Antibody Fv variants against a phytoplasma S1 domain

The binder covered a surface of strands and loops on the S1 motif domain of polyribonucleotide nucleotidyltransferase from Aster yellows witches'-broom phytoplasma, where hydrophobic side chains lay among arginines and lysines. All structures and outcomes described here were computed, and none was measured.

Target sequence: GTCYQASILRFLSDKQGKMIGAVAQVCPGIEGLIHVNKMKFQKITDVLKIGETVLVKCTKINERGRIDFLLLPKK

Starting Fv: VH: QVQLVQSGAEVKKPGASVKVSCKGSGYTFTRVLIHWVRQAPGQRLEWIGEILVKNGDTKYNQKFKGRVTLTVDISASTAYMELSSLRSEDTAVYYCARIENLDHFDIWGQGTLVTVSS VL: DVVMTQSPLSLPVTPGEPASISCRSSQSLDEEDIDPLLNWYLQKPGQSPQLLIYGGSRRFSGVPDRFSGSGSGTDFTLKISRVEAEDVGVYYCMQALQSPRTFGQGTKVEIK

Computed backbone of the complex, before any changes:
């Protein structure tokens, strides 16, 4: 349930070439993925830009240790 | 036109420091990461670190921890890499490169030769 | 660190002939639903590296279609369907899965 500030570093694409999410960093060495499906937007680069600070919540850590983030509303 | 232009070649003695500059143009400087990569003679490319231009956050290859400092001057659209306590094995061409979108280096600087000799 | 291993390290070719370069990683570069985090760069003599292929198989803007990338997991291949004189240089694979970013040893392609 804890919210974190994170900076947008870069974007990732799927095997069809669709942009699936943004990599966000809470602090050096702590990164996670904001996934498009959880954002309800058609195009992630219309909403997020590299260097932008956003508010996120950790929702999942996979077997490799990848953190999934939910993008929270700006408030 | 999008480009990264680096400072000129340097010759240093062991124990000194070097600061290489990388000036960006033709794009929004605050919306990229700048990465630094080096290539010693006859060796593979070696990643040094990265800096998020907007806020100055850095990440370093552990091999260089304590000796490398990455900084930016947003008003000058310039990134810097400073390497201290130079050794002869630090002789290399040093490159800056950017990430602007996907996880790849789409634009590279021309390279800066740093020679460390007694 | 992820270790990247290329073969061959030297590849003399006759112009017009195909070329193939292998890149193997010490761990899988696949993530669920994401393109493999594998890029190919070419460093022509006297130049900085330039991006050729990203996502394992996607050609960067302006790269001729004689260059193609394939592979997944730990095994990746760069192919040049017909080598031209301008294709000489050293080809590097790089993993973007984790920090530090790491490169293969390079494959020097030259005209024989």
């Amino acid at each position: 349930g804890t919210c974190y500030q994170a900076s947008i570093l870069r974007f990732l694409s799927d095997k069809q070439g669709k942009m699936i999410g943004a990599v966000a960093q809470v602090c050096p060495g702590i990164e996670g993925l904001i996934h498009v499906n959880k954002m309800k937007f058609q195009k992630i680069t219309d909403v997020l830009k590299i260097g932008e600070t956003v508010l996120v919540k950790c929702t999942k850590i996979n077997e490799r240790g990848r953190i999934d983030f939910l993008l929270l509303p700006k408030k | 036109q999008v480009q990264l232009v680096q400072s000129g070649a340097e010759v240093k003695k062991p124990g000194a420091s070097v600061k290489v500059s990388c000036k960006g143009s033709g794009y929004t400087f605050t919306r990229v990461l700048i990465h630094w990569v080096r290539q010693a003679p006859g060796q593979r490319l070696e990643w040094i670190g990265e800096i998020l231009v907007k806020n100055g956050d850095t990440k370093y290859n552990q091999k260089f921890k304590g000796r490398v400092t990455l900084t930016v001057d947003i008003s000058a659209s310039t990134a810097y890499m400073e390497l201290s306590s130079l050794r002869s094995e630090d002789t290399a061409v040093y490159y800056c490169a950017r990430i602007e979108n996907l996880d790849h280096f789409d634009i590279w600087g021309q390279g800066t030769l740093v020679t460390v000799s007694s | 660190d992820v270790v990247m291993t290329q073969s061959p390290l030297s590849l003399p070719v006759t112009p017009g002939e195909p070329a193939s370069i292998s890149c193997r990683s010490s761990q899988s570069l696949d993530e669920e639903d994401i393109d493999p985090l594998l890029n190919w760069y070419l460093q022509k003599p006297g130049q900085s590296p330039q991006l050729l292929i990203y996502g394992g198989s996607r050609r960067f803007s302006g790269v001729p279609d004689r260059f193609s990338g394939s592979g997944s997991g730990t095994d990746f291949t760069l192919k040049i369907s017909r080598v031209e004189a301008e294709d000489v240089g050293v080809y590097y694979c790089m993993q973007a899965l984790q920090s530090p970013r790491t490169f293969g040893q390079g494959t020097k392609v030259e005209i024989k």

Residues are numbered sequentially along each chain, not by an antibody scheme. At the start, VH lay over target Leu9 to Leu12 and Lys49 to Gly51, while VL reached target Leu12 to Lys15, Arg64 and Arg66. Each design was made from, and compared with, the best one so far, called the parent.

VL Ser28→Asp changed a CDR-L1 residue whose backbone hydrogen-bonded to target Arg64. The variant was predicted to bind about as well as the parent and was not kept. Aspartate made the same backbone bond and added no salt bridge, so its charge apparently went unused.

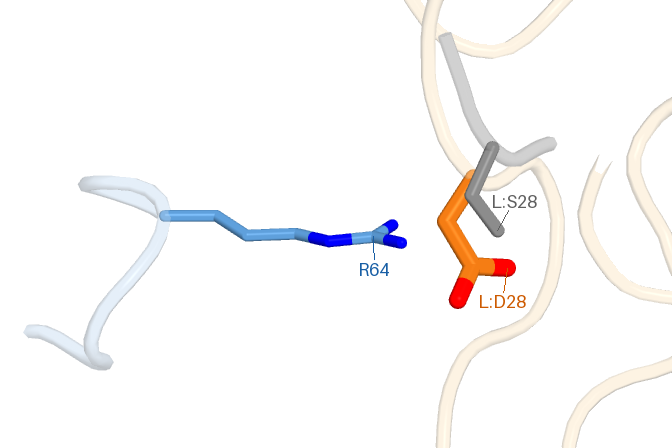
VL Ser28→Asp beside target Arg64, with the old side chain in gray, the new one in orange and the target in blue. In every panel, a dashed line is a polar contact in that particular model; a bond that most other predictions lack is treated as absent in the text.

VL Arg58→Asn replaced a CDR-L2 residue that hydrogen-bonded to the backbone of target Asp14 and Lys15. Judged against the parent, the change improved predicted binding, and it was carried forward. Asparagine only grazed target Ser13 and Gly17, but VH Asp103 gained a backbone hydrogen bond with target Phe11, and VL Glu32 gained a salt bridge and a backbone hydrogen bond to target Arg66. Removing a long, positive side chain near target Lys15 may have let the Fv settle more closely.

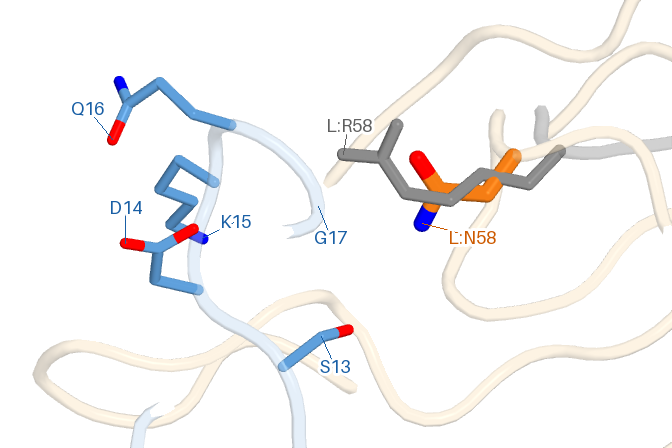
VL Arg58→Asn beside target Ser13 to Gly17.

VH Asn101→Arg altered a CDR-H3 residue that paired its backbone with that of target Phe11 and rested against target Met19. Computed affinity fell below that of the parent. Arginine kept those contacts and hydrogen-bonded to target Thr45, while VH Glu50 came close to the similarly charged target Glu31. That repulsion, or the cost of fitting a long side chain, may have outweighed the added bond.

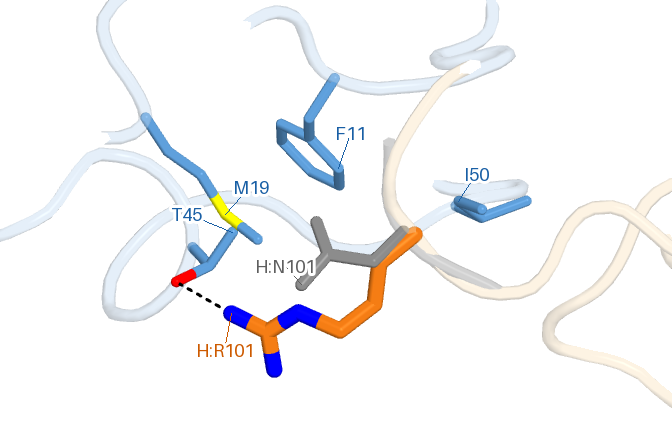
VH Asn101→Arg with target Phe11, Met19, Thr45 and Ile50.

VL Ser28→Trp put a large ring on the residue whose backbone bonded to target Arg64. In the prediction, this variant performed worse than the parent. The bond survived, but VL Glu32 lost its salt bridge and hydrogen bond to target Arg66. Tryptophan may have disturbed CDR-L1, although those losses need not be the cause of the decline.

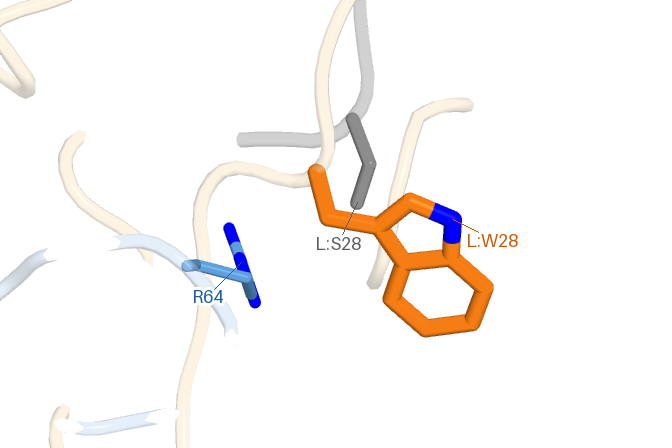
VL Ser28→Trp beside target Arg64.

VH Ile34→Met and VH Asn101→Gly came together. Ile34, in CDR-H1, had no consistent target contact, while Asn101 had its backbone bond to target Phe11 and touched target Met19. The variant was predicted to bind better and became the parent. Methionine also stayed off the target, and glycine kept the backbone bond while giving up the Met19 contact. Glycine may have eased the loop's fit against the strand, or methionine may have adjusted packing within VH; neither was tested alone.

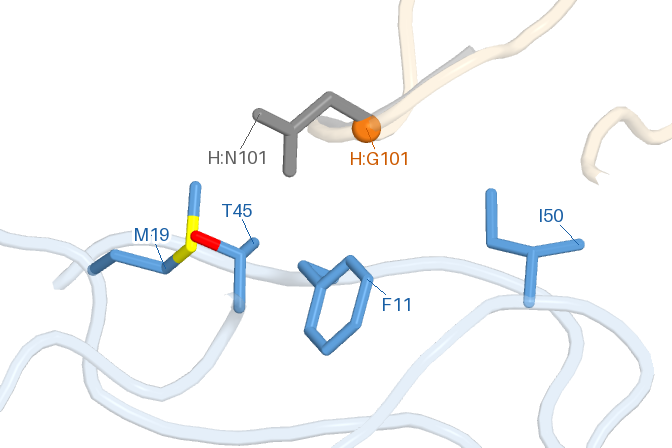
VH Asn101→Gly with target Phe11, Met19, Thr45 and Ile50.

VH Arg31→Ile was paired with VH Glu100→Val. Arg31, in CDR-H1, lay against target Lys49 and hydrogen-bonded to the backbone of target Ile50, which Glu100 of CDR-H3 only brushed. Relative to the parent, the pair greatly diminished predicted binding. The Fv could not be placed reliably on the target, so no new contacts could be read. Losing the arginine's hydrogen bond is a plausible cause, but the valine could also have reshaped CDR-H3.

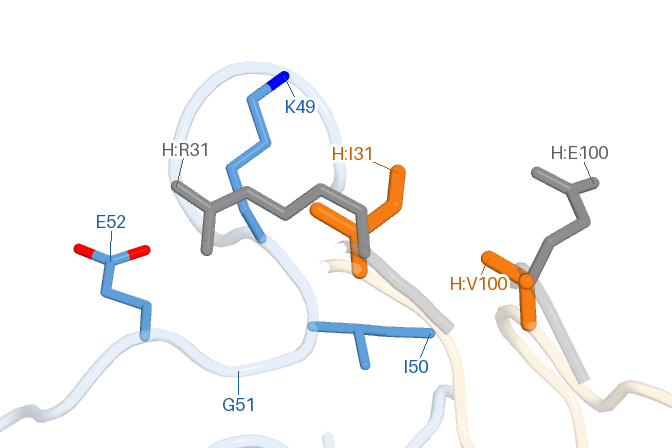
VH Arg31→Ile and Glu100→Val, laid onto the parent's pose, with target Lys49 to Glu52.

VL Asp35→Ala trimmed a CDR-L1 residue that sat against target Ser13 and hydrogen-bonded to it through both backbone and side chain. Predicted affinity stood above that of the parent, and this design took its place. Alanine retained the backbone pairing and now touched target Lys15. The side-chain bond appeared dispensable, perhaps because a methyl group is easier to bury here than a carboxylate, which must shed water.

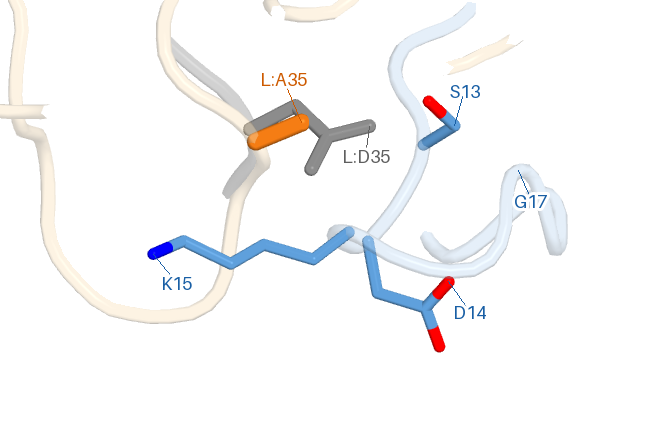
VL Asp35→Ala with target Ser13, Asp14, Lys15 and Gly17.

VH Asp103→Lys reversed the charge of a CDR-H3 residue that lay against target Arg10, formed a salt bridge with it and bonded to the backbone of target Phe11. The modelled variant performed far worse than the parent. Lysine held no lasting contact with the target, and the bridge from VL Glu32 to target Arg66 disappeared too. Repulsion from Arg10 probably pushed this part of the loop away.

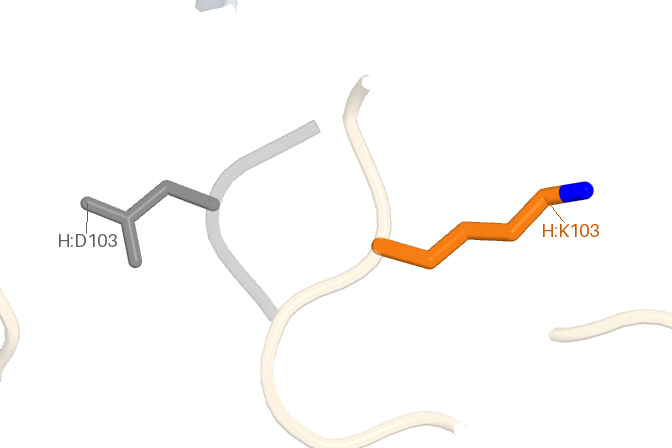
VH Asp103→Lys, with the parent laid onto the variant's pose and no target residue drawn.

VL Glu32→Asp shortened the CDR-L1 acid that bridged target Lys60 and Arg66 and also bonded to Arg66 through its backbone. The variant was expected to bind about as well as the parent, which was retained. Aspartate merely skimmed target Asn62, and VL Glu31 lost its bridge to target Arg64. However, VL Asp33 traded packing for a hydrogen bond at target His35, and VL Leu37 met target Leu12, which may have offset the losses.

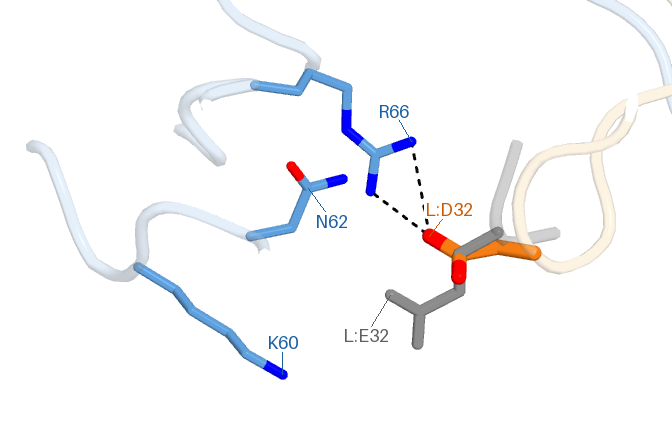
VL Glu32→Asp with target Lys60, Asn62 and Arg66.

VL Leu97→Arg changed a CDR-L3 residue in faint contact with target Arg64. Compared with the parent, it left predicted binding essentially unchanged and was not adopted. The new positive charge sat near Arg64, which lost its bridge to VL Glu31, and VL Asp33 came away from target His35. This edge of the site may be exposed enough for water to soften the repulsion.

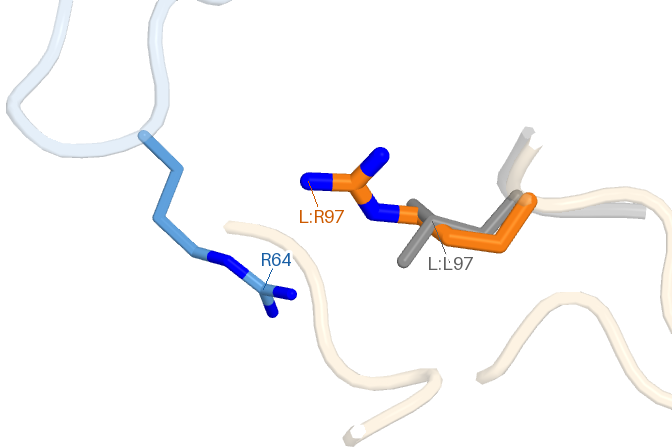
VL Leu97→Arg beside target Arg64.

VH Leu33→Tyr enlarged a CDR-H1 side chain that rested on target Leu9. Computed affinity dropped far below that of the parent. Tyrosine touched both target Leu9 and Arg10, but VH Arg31 lost its hydrogen bond to the backbone of target Ile50. The ring was probably too bulky for the space and displaced the neighbouring part of CDR-H1.

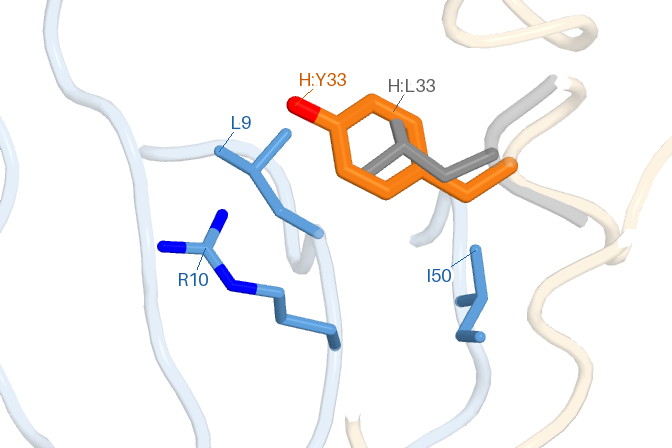
VH Leu33→Tyr with target Leu9, Arg10 and Ile50.

VL Asp33→Gln removed the charge from a CDR-L1 residue lying against target His35. The variant performed on par with the parent in the prediction and was set aside. Glutamine kept that contact and added a hydrogen bond to the histidine. Such a bond may only replace one that water already supplies, leaving little net gain.

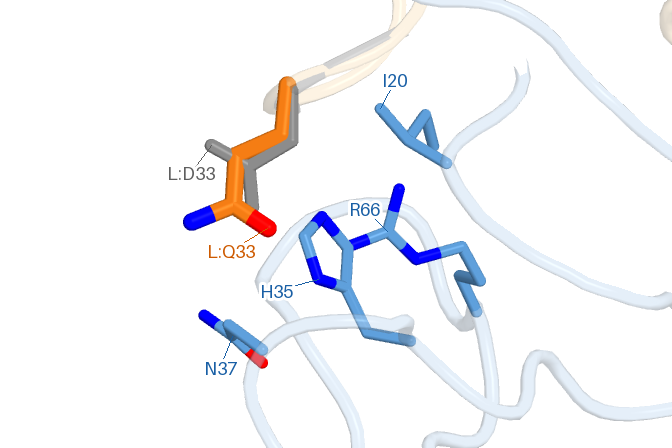
VL Asp33→Gln with target Ile20, His35, Asn37 and Arg66.

VH Asp103→Gln put a neutral amide in place of the acid that bridged target Arg10 and paired with the backbone of target Phe11. The variant was predicted to bind worse than the parent. Glutamine preserved the backbone pairing, hydrogen-bonded to Arg10 and touched target Leu12, while VL Asp33 left target His35. Together with the larger loss for lysine, this suggested that the negative charge itself mattered opposite Arg10.

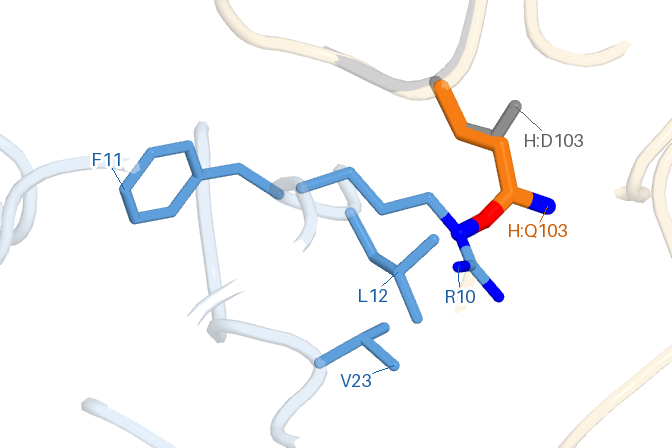
VH Asp103→Gln with target Arg10, Phe11, Leu12 and Val23.

VH Leu33→Glu was combined with VL Ser28→Tyr, at residues that respectively touched target Leu9 and bonded through the backbone to target Arg64. Judged against the parent, the pair made no clear difference to predicted binding, and neither was kept. Glutamate still touched Leu9, and both it and VH Glu50 formed salt bridges with target Arg10. Tyrosine kept the backbone bond and leaned on Arg64. Meanwhile, VL Glu31 lost its bridge to Arg64, VL Asp33 left target His35, and VL Ile34 moved from target Ile20 to target Leu33. Gains and losses may have cancelled, but the separate effects remained unknown.

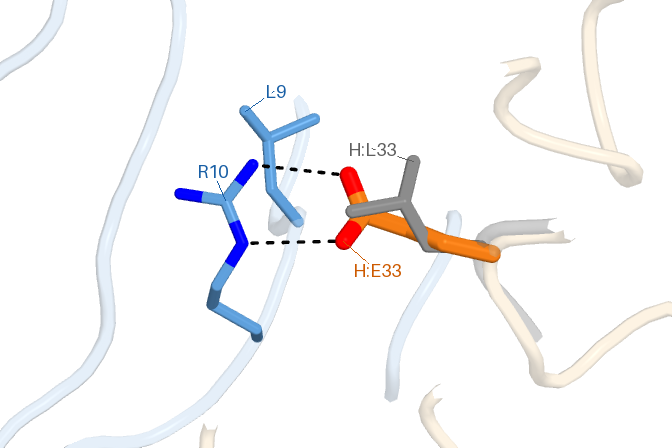
VH Leu33→Glu with target Leu9 and Arg10.

VH Val32→Trp changed a CDR-H1 residue that lightly touched target Ile50. Predicted affinity stood far below that of the parent. No dependable arrangement of the complex emerged, so contacts could not explain the result. The large indole may have distorted the loop between VH Arg31 and Leu33.

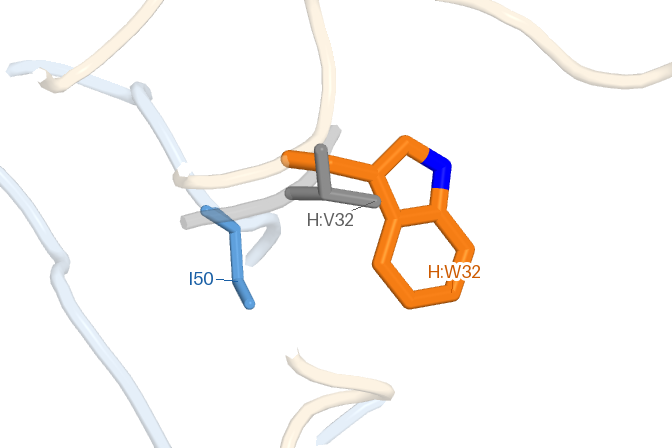
VH Val32→Trp beside target Ile50.

VH Val32→Met came with VL Gln27→Tyr in CDR-L1; the old residues made only glancing contact with target Ile50 and Arg64, respectively. The modelled variant performed on par with the parent, which stayed in place. Methionine still just grazed Ile50, and tyrosine lay against Arg64 and hydrogen-bonded to it, while VL Glu32 lost its bridge to target Arg66. A flexible methionine seemed to fit where tryptophan had not, though the partner change could have masked a cost.

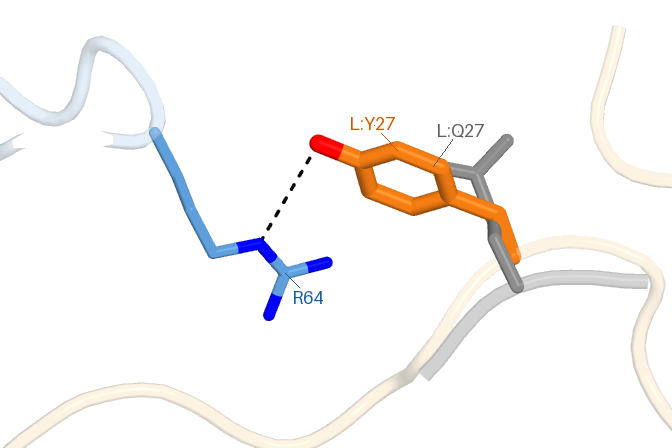
VL Gln27→Tyr beside target Arg64.

VL Pro36→Ser replaced a CDR-L1 residue with no persistent target contact. The variant was predicted to bind about as well as the parent and was not kept. Serine likewise stayed off the target. VL Glu32 lost its backbone bond to target Arg66, and VL Asp33 and Ile34 drew away from target His35 and Ile20, suggesting that this loop could shift at little cost.

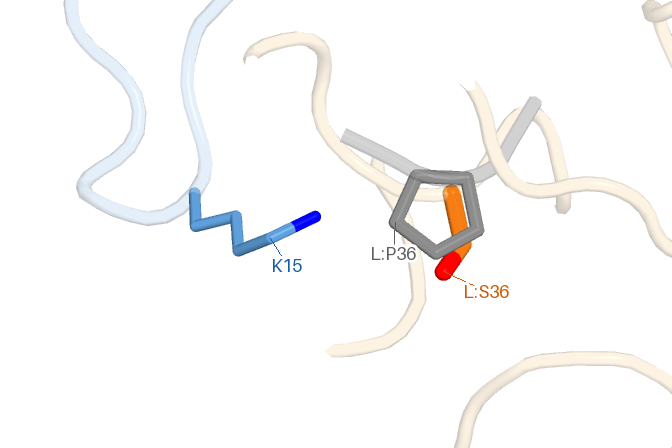
VL Pro36→Ser near target Lys15.

The best design overall carried VH Ile34→Met, VH Asn101→Gly, VL Asp35→Ala and VL Arg58→Asn. It was predicted to bind far better than the starting Fv, and its interface was modelled with confidence.

Final Fv: VH: QVQLVQSGAEVKKPGASVKVSCKGSGYTFTRVLMHWVRQAPGQRLEWIGEILVKNGDTKYNQKFKGRVTLTVDISASTAYMELSSLRSEDTAVYYCARIEGLDHFDIWGQGTLVTVSS VL: DVVMTQSPLSLPVTPGEPASISCRSSQSLDEEDIAPLLNWYLQKPGQSPQLLIYGGSNRFSGVPDRFSGSGSGTDFTLKISRVEAEDVGVYYCMQALQSPRTFGQGTKVEIK

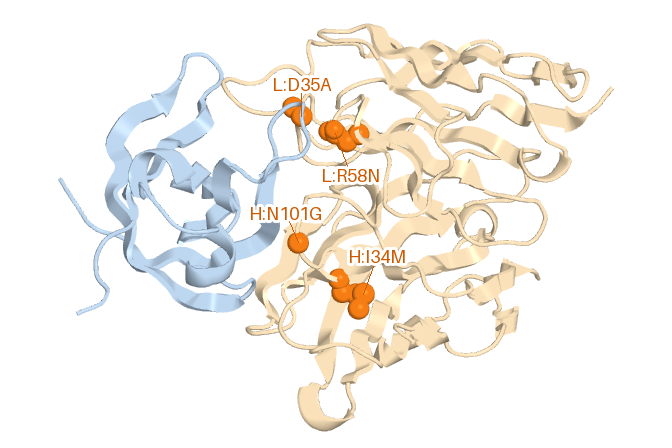
The final complex, with the target in pale blue, the binder in pale orange and the side chains that differ from the start as orange spheres.

The predictions favored a binder that held the target strand from Leu9 to Ser13. The clearest side-chain preference was for an acid at VH 103, opposite target Arg10. Around it, VH Leu33 and Leu52 covered target Leu9, VH Ile99 lay against target Arg10, and VH Leu102 covered target Phe11, Leu12 and Met19, although of these only position 33 was varied. Small residues were favored where the backbones paired: alanine at VL 35 and glycine at VH 101, the latter seen only alongside VH Met34. At VL 58, asparagine was preferred to arginine and ended up bonded to the backbone of target Lys15.

The predictions also favored leaving VH Arg31 positioned to bond with the backbone of target Ile50, and avoiding large aromatic rings at VH 32 and 33, positive side chains at VH 101 and 103, tryptophan at VL 28, and the joint hydrophobic replacement of VH 31 and 100. The acidic CDR-L1 complemented target Lys60, Arg64 and Arg66, but individual salt bridges there could be lost without a clear penalty, and designs that added contacts to target Arg64 or His35 brought no predicted gain.